The starting design is a 94-residue helical minibinder modelled against the putative septation protein SpoVG from bacteria. Its second helix lies across the target's strands, its third meets a neighboring loop, and its third and fourth reach the target's C-terminal tail.

Target: MEITKVEIRPMRNEGNLKAFCSVIFDDVFIVHSVKVIQGKEGLFVAMPSREVGKGEFRDIAHPIDNDFRLKLEKMVLERYHEEVKKSEEGEEILTEDITL

Starting design: QRYSRRERARRLVEFAAENARALIARYEALGLGLDADFVNDLEEGYRIASLMDDAQQARAIAFSMSRFLAEELRERGLDREAFLRPFRAFVRSQ

Computed backbone of the complex, before any changes:
């Protein structure tokens, strides 16, 4: 199973939620709502989840192989950094600041 | 009424999410619905904010998601002030 594309929708803020991502496998399967989150020990990747109890969440899609989980995280974070760098250099995606 | 920083953040997240949902539903009824993947991401972001114990982080995420929506509305040629005006008013009321 190959990760064939990672699409990044970066956030522009100081909050812990840094991006929403979509991951395409073998050019035929897509997983939405993958997230890049700033943790205390650095950025990490969160898989899409649903609430299964009060305050309890379970991933609805996730790697089950540990080596694949690390590969997915590495590829998503690499693409995140690339997308953030592009956003800083060229700005087809300029937005107005709405901060109060 | 004065609220703690934690309670103010919780109320802001709740208000922003409800305000966004209401506006999106109105556009959908007019045949001007936003992309489903975008709406899912937006709702996920507000959900994440609602689960944050840290008031500063919850507030930061709520503002990020609100900018996220305003930008999408602008790109679609929709009335982003219909969202921003109530949002700014709520923030100022805290």
């Amino acid at each position: 199973m190959e990760i064939t594309k990672v699409e990044i929708r970066p956030m522009r803020n100081e909050g812990n939620l840094k991006a929403f991502c979509s991951v395409i496998f073998d050019d035929v399967f897509i997983v939405h709502s993958v997230k890049v989150i700033q943790g205390k020990e650095g950025l990490f990747v969160a898989m899409p989840s649903r609430e299964v109890g009060k305050g309890e969440f379970r991933d609805i899609a996730h790697p089950i192989d540990n080596d694949f989980r690390l590969k997915l995280e590495k590829m998503v974070l690499e693409r995140y950094h690339e997308e953030v760098k592009k956003s800083e250099e060229g700005e087809e995606i300029l937005t107005e600041d709405i901060t109060l | 009424q004065r609220y703690s920083r934690r309670e103010r953040a919780r109320r802001l997240v709740e208000f922003a999410a409800e305000n966004a949902r209401a506006l999106i539903a109105r556009y959908e009824a007019l045949g001007l619905g936003l992309d489903a993947d975008f709406v899912n991401d937006l709702e996920e972001g507000y959900r994440i904010a609602s689960l944050m114990d840290d008031a500063q982080q919850a507030r930061a995420i709520a503002f990020s998601m609100s900018r996220f929506l305003a930008e999408e509305l602008r790109e679609r040629g929709l009335d982003r002030e219909a969202f921003l005006r109530p949002f700014r008013a709520f923030v100022r009321s805290q």

All structures and effects here come from computed models, not from measurements. Each mutant is compared with the working design, the best so far. Residues belong to the binder unless assigned to the target.

Ser64 hydrogen-bonds to target Asn13, Arg80 forms a salt bridge with target Glu96, and Arg88 grazes target Leu100. Are Ser64Thr, Arg80Ser and Arg88Tyr together a help, a hindrance or neither?

Result: A predicted hindrance. The mutant cannot be placed reliably on the target. Serine cannot replace the Arg80 salt bridge, which may contribute, though the other changes could too.

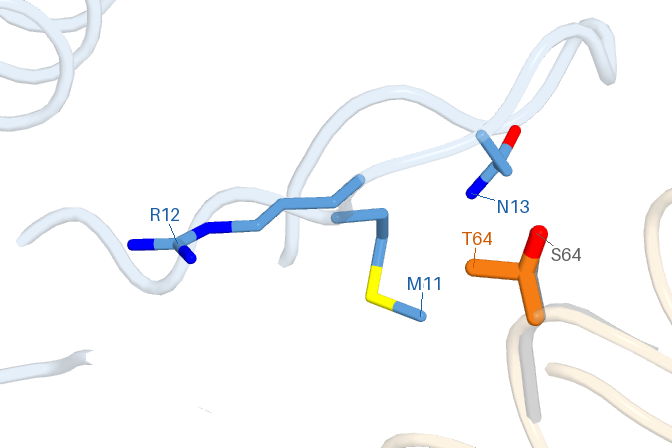
Ser64Thr overlaid on the working design's pose near target Met11, Arg12 and Asn13, with the old side chain gray, the new one orange and target residues blue. The close-ups each come from a single predicted structure, whose polar contacts are dashed; only those that persist from model to model count as bonds in the text.

Gly45 brushes target Leu17 and Phe20, while Phe63 and Arg67 rest on target Thr99 and Ile98, respectively. What is the binding outcome of Gly45Lys, Phe63Ala and Arg67His?

Result: A predicted reduction, with no dependable pose. Lysine may crowd a hydrophobic spot where glycine fits, and the shorter side chains at 63 and 67 offer the tail less surface.

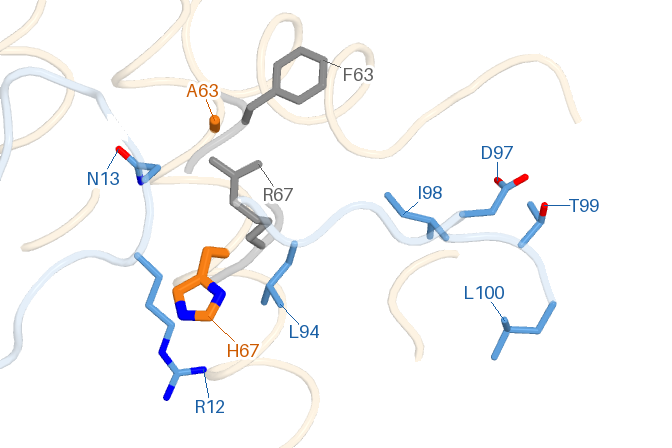
Arg67His and Phe63Ala near target Ile98, Thr99 and Leu100.

Glu44 pairs with target Lys35 and lies against target Phe20. Arg47 hydrogen-bonds to target Ser49 and touches target Phe57, and Phe63 meets the tail. Do Glu44Gln, Arg47Tyr and Phe63Leu make the binder stickier?

Result: No, less sticky in the model, and the pose is uncertain. One plausible cost is that neutral glutamine cannot form the salt bridge.

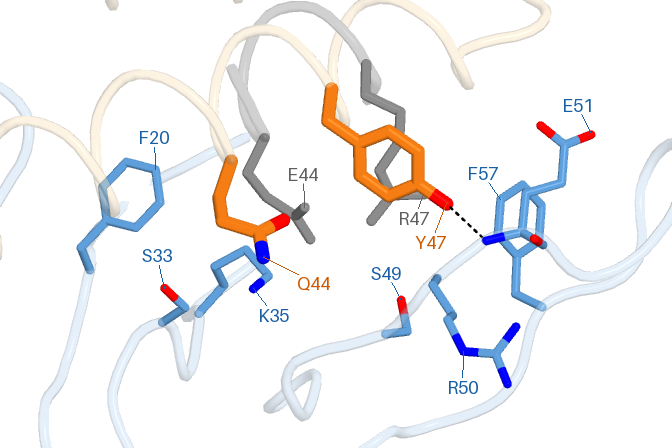
Glu44Gln and Arg47Tyr near target Phe20, Lys35, Ser49 and Phe57.

Gln57 rests on target Asn16 and hydrogen-bonds to its backbone, while Val91 has no lasting target contact. Do Gln57Glu and Val91Asn hurt or help?

Result: Neither, as computed. Glu57 keeps both interactions, probably because it is similar in shape and can also accept a hydrogen bond. Asn91 stays clear of the target. The working design is unchanged.

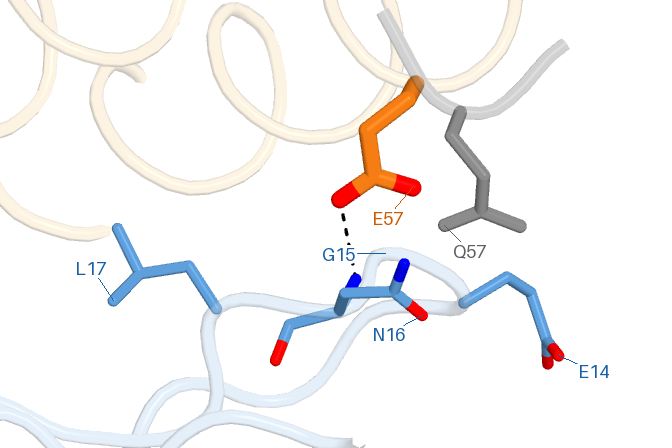
Gln57Glu beside target Gly15, Asn16 and Leu17.

Ile48 sits against target Leu17 and Lys35, Glu75 makes no steady contact, and Arg88 skims the tail. What is your verdict on Ile48Arg, Glu75Arg and Arg88Gln?

Result: A hindrance, by prediction. No trustworthy pose emerges. Arginine at 48 would bring positive charge close to the target's lysine and a hydrophobic leucine, a likely mismatch.

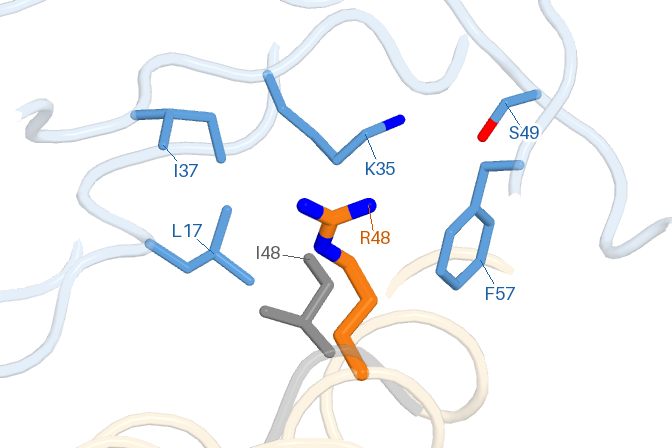
Ile48Arg near target Leu17, Lys35 and Ile37.

Near Ile48, Leu51 leans on target Phe57, while Phe63 covers target Thr99. How does binding respond to Ile48Arg, Leu51Phe and Phe63Tyr?

Result: It is predicted to fall, and the placement is unreliable. Ile48Arg recurs with different companions, which adds to the suspicion without isolating it. Phenylalanine may also be too bulky at 51.

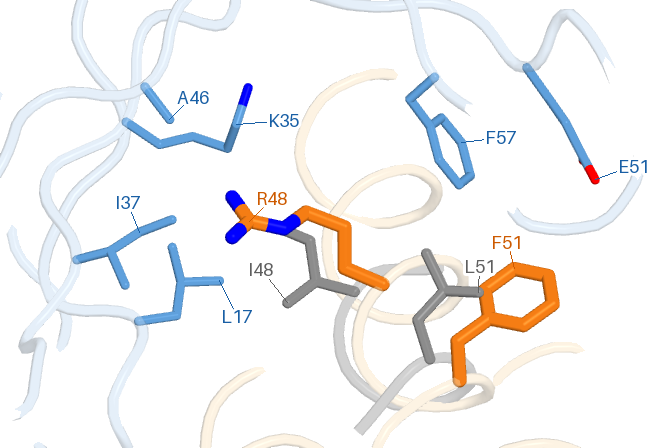
Ile48Arg and Leu51Phe overlaid on the working design's pose near target Leu17, Lys35 and Phe57.

Gly45 lies just off target Leu17 and Phe20, Arg88 lightly touches target Leu100, and Arg92 has no regular partner. Is a mutant with Gly45Phe, Arg88Leu and Arg92Met stickier?

Result: No, it is expected to be less sticky, and it has no convincing pose. A ring at 45 may hold the helix off the target, so hydrophobic character would be of little use without room for it.

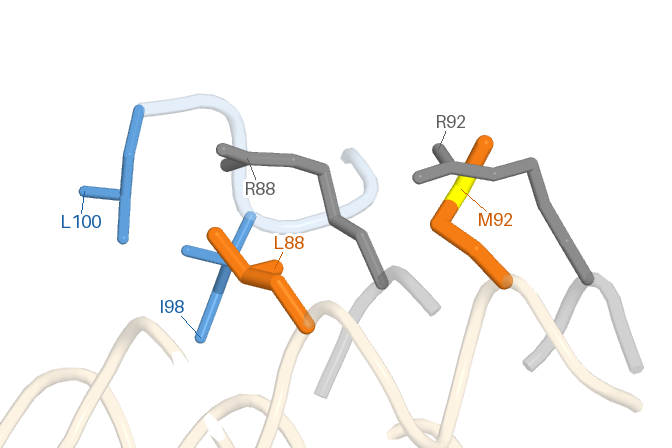
Arg88Leu and Arg92Met near target Ile98 and Leu100.

Ile48 contacts target Leu17 and Lys35, and Leu51 contacts target Phe57. Do Ile48Tyr and Leu51Ala hurt or help?

Result: They help greatly in the model, and this mutant becomes the working design. Tyr48 lies against target Asn16, Leu17 and Ile37 and hydrogen-bonds to the asparagine. Ala51 still touches target Phe57. Glu44 gains contact with target Ser33, and Arg47 adds a hydrogen bond to the backbone of target Ser49. A broader ring at 48 and less bulk one turn away may seat the helix better, though their shares cannot be separated.

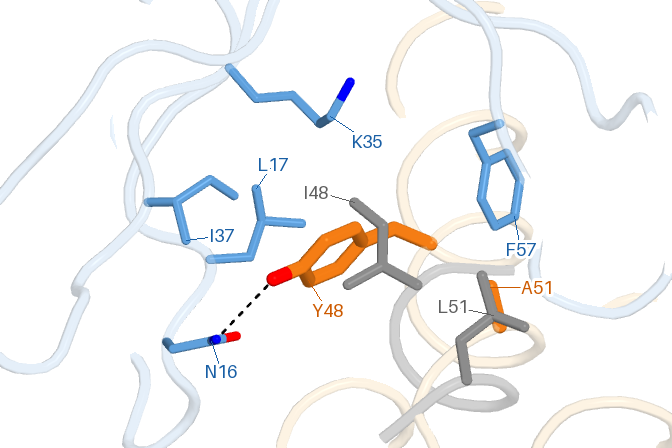
Ile48Tyr and Leu51Ala with target Asn16, Leu17, Lys35, Ile37 and Phe57.

Asp41 forms a salt bridge with target Arg9 and touches target Phe20. Arg47 hydrogen-bonds to target Ser49 but sits near the like charge of target Lys35. Are Asp41Glu and Arg47Glu a help, a hindrance or neither?

Result: A large predicted hindrance, leaving the pose in doubt. Glu41 keeps the charge but may be too long, and Glu47 lacks arginine's reach and hydrogen-bond donors.

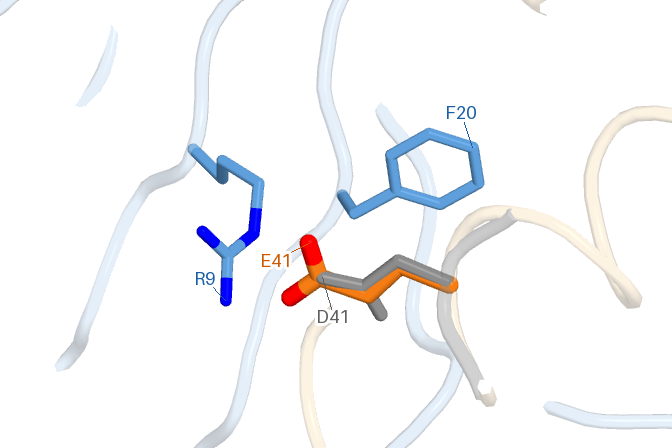
Asp41Glu overlaid on the working design's pose beside target Arg9 and Phe20.

Arg47 bonds to target Ser49, whereas Phe87 has no steady target contact. What is the outcome of Arg47Glu with Phe87Asp?

Result: A large predicted reduction. Neither new residue engages the target, and the binder shifts. Gln57 loses its packing on target Asn16, Arg67 leaves target Ile98, and Arg80 parts from target Glu96. Arginine's hydrogen bonds may outweigh its nearness to the lysine, although Asp87 could also disturb the binder's fold.

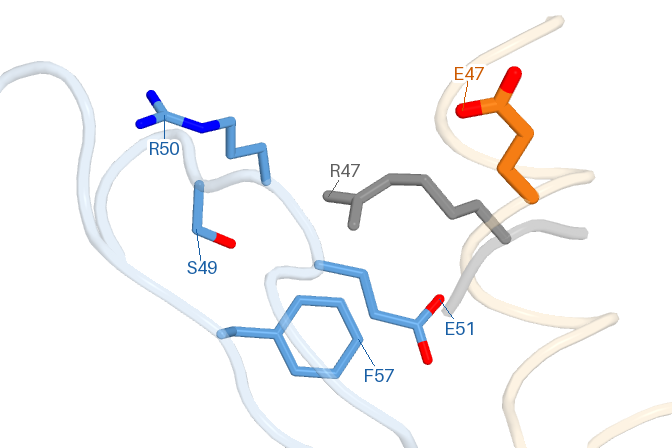
Arg47Glu near target Ser49, Glu51 and Phe57.

Glu44 touches target Phe20 and Ser33 and pairs with target Lys35, while Ala60 grazes target Glu14 and Gly15. Do Glu44Tyr and Ala60Gly make the binder stickier?

Result: No, far less sticky, the model suggests. Tyr44 rests on target Leu17, Phe20 and Lys35 without a salt bridge, and Gly60 only brushes target Asn13. The pose shifts, trading several contacts and breaking the hydrogen bond from Asn40 to target Ser33. Ring packing seems a poor substitute for the charge pair, and glycine may also loosen its helix.

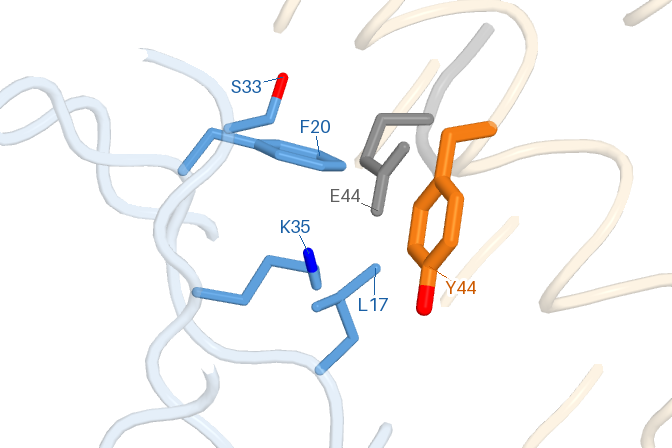
Glu44Tyr among target Leu17, Phe20, Ser33 and Lys35.

Asp35, in a binder loop, lightly touches target Arg9, and Glu44 pairs with target Lys35. Do Asp35Gln and Glu44Gln hurt or help?

Result: They hurt predicted binding badly. Gln35 has no steady contact and Gln44 merely skims target Phe20, although Asp37 picks up a salt bridge to target Arg9. Since glutamine nearly matches glutamate in size, the missing charge at 44 is a likely cause.

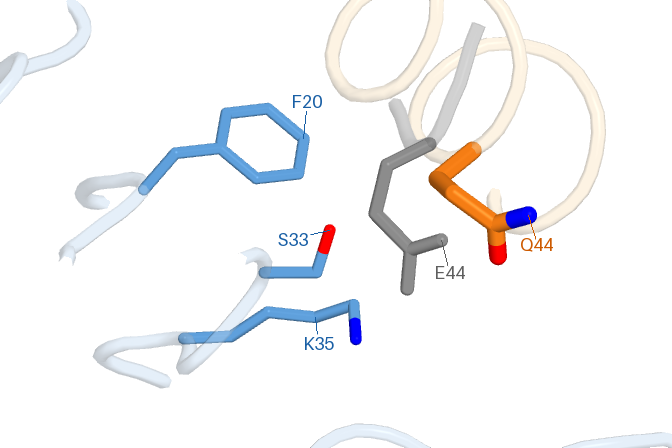
Glu44Gln near target Phe20, Ser33 and Lys35.

Arg47 bonds to target Ser49, Ala51 meets target Phe57, and Val91 is off the interface. How would you judge Arg47His, Ala51Phe and Val91Trp?

Result: A major hindrance in the prediction, with no reliable placement. Histidine may fall short of the serine, and phenylalanine may again overfill position 51.

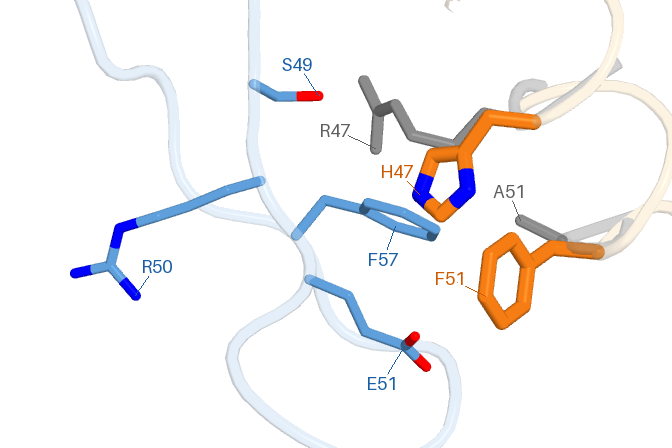
Arg47His and Ala51Phe near target Ser49, Glu51 and Phe57.

Asp41 pairs with target Arg9, and Phe68 nestles against target Arg9, Met11 and Phe20. What happens to binding with Asp41Val and Phe68Tyr?

Result: A steep computed drop, and the pose is unresolved. Valine cannot form the salt bridge, and tyrosine's hydroxyl may suit this largely hydrophobic patch poorly.

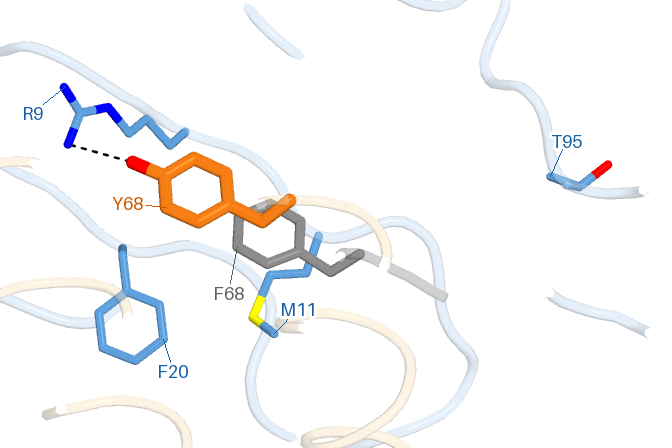
Phe68Tyr beside target Arg9, Met11 and Phe20.

Asn40 hydrogen-bonds to target Ser33, Tyr48 spans target Asn16, Leu17 and Ile37, and Arg67 lies on target Ile98. Do Asn40Ser, Tyr48Leu and Arg67Gln give a stickier binder?

Result: No, it is predicted to be much less sticky. Ser40 and Leu48 only graze the target, and Gln57 lets go of target Asn16. Gln67 still touches target Ile98, and both it and Ser64 hydrogen-bond to target Asn13. These gains apparently cannot offset the thinner contact along the second helix.

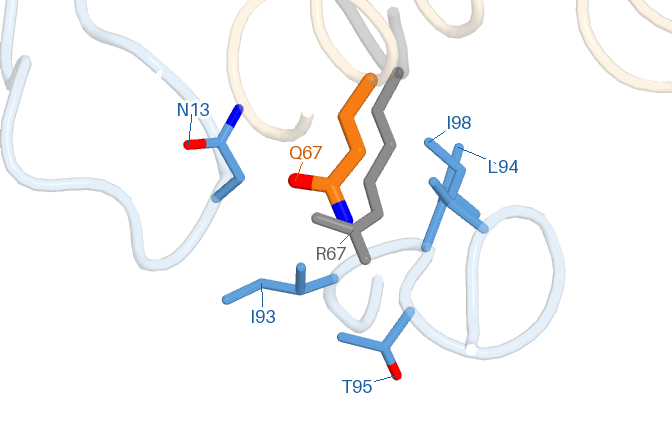
Arg67Gln near target Asn13, Thr95 and Ile98.

Ser64 now rests against target Asn13, and Ser66 has no lasting target contact. Do Ser64Trp and Ser66Leu hurt or help?

Result: They hurt considerably in the model, which finds no dependable pose. Tryptophan's large, rigid ring may not fit against the target loop.

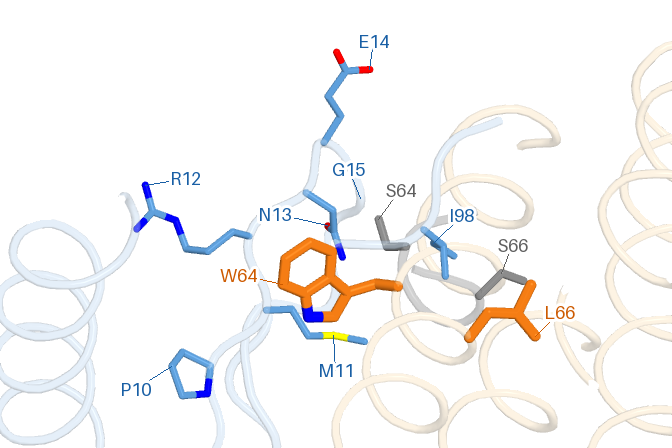
Ser64Trp and Ser66Leu near target Met11, Asn13, Gly15 and Ile98.

Gly45 sits close to target Leu17 and Phe20, and Gln57 bonds to the backbone of target Asn16. What is your verdict on Gly45Glu and Gln57Leu?

Result: A severe predicted hindrance, with an uncertain pose. Leucine's side chain cannot make the bond that glutamine and glutamate both make. Positive, aromatic and negative residues at 45 have all appeared in poorer mutants, which suggests a lack of space.

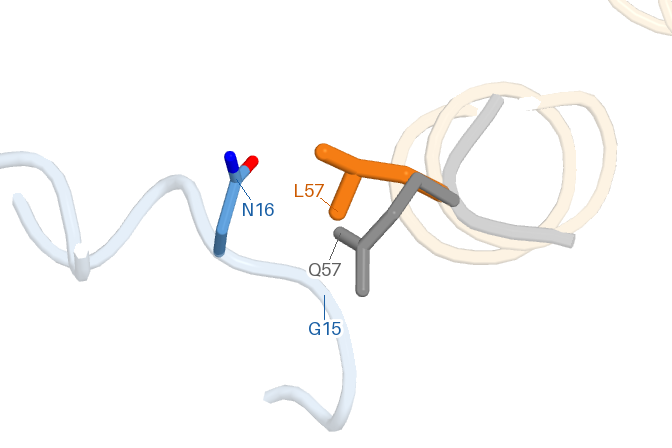
Gln57Leu overlaid on the working design's pose near target Gly15 and Asn16.

Ser50 has no steady contact, Met52 brushes target Asn16, and Ser64 touches target Asn13. What is the binding outcome of Ser50Asn, Met52Phe and Ser64Gln?

Result: A predicted improvement, and this mutant becomes the working design. Gln64 lies against target Met11, Gly15 and Leu17 and hydrogen-bonds to target Asn13 and the Leu17 backbone. Asn50 meets target Phe57, while Phe52 has no steady contact. Arg10 and Glu75 gain salt bridges to target Glu51 and Arg12, respectively, though Asn40 and Tyr48 lose their hydrogen bonds. Slender, flexible glutamine may follow the loop better than branched threonine or bulky tryptophan, but the gain belongs to the three changes together.

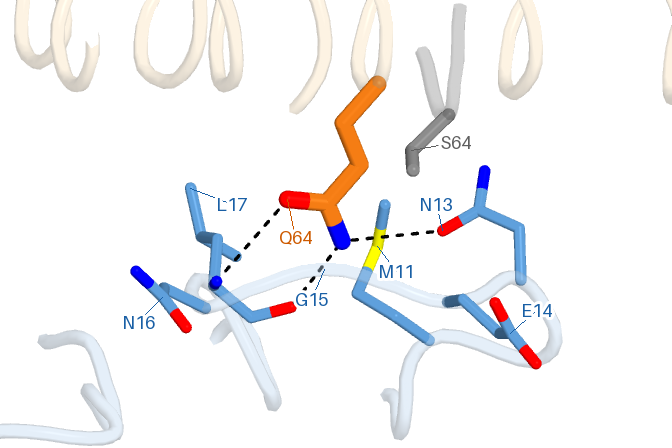
Ser64Gln with target Met11, Asn13, Gly15 and Leu17.

The best design overall carries Ile48Tyr, Ser50Asn, Leu51Ala, Met52Phe and Ser64Gln. It has a confidently modelled interface and is predicted to bind far better than the start.

Final design: QRYSRRERARRLVEFAAENARALIARYEALGLGLDADFVNDLEEGYRYANAFDDAQQARAIAFQMSRFLAEELRERGLDREAFLRPFRAFVRSQ

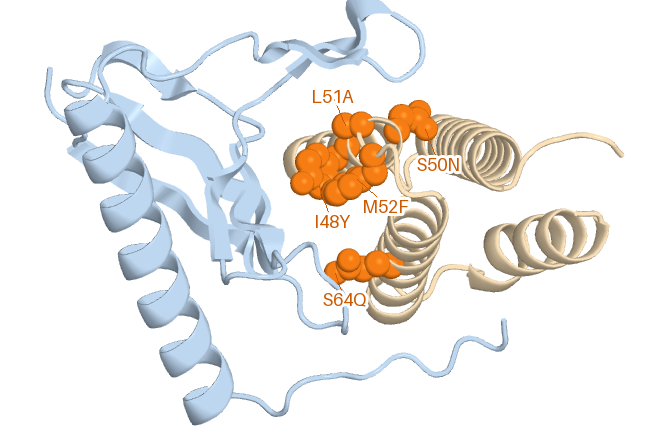
The final complex, with the target pale blue, the binder pale orange and side chains that differ from the start as orange spheres.

Against this target, the predictions favor acids facing the basic strand residues: Asp41 for target Arg9 and Glu44 for target Lys35. They favor hydrophobic cover of target Met11 and Phe20 by Phe68 and Met65, tyrosine at 48 against target Ile37, and a small residue at 51 beside target Phe57. The loop around target Asn13 suits a long, flexible polar side chain such as Gln64. The tail is met by Phe63, Leu84 and Phe87 at target Ile98 and Leu100, and by Arg74 and Arg80 at target Glu96.

Because every mutant combines changes, the cautions are inferences. The predictions favor keeping Gly45, Arg47 and a hydrogen-bonding residue at 57, and avoiding neutral residues at 41 or 44, arginine at 48, and bulky rings at 51 or 64.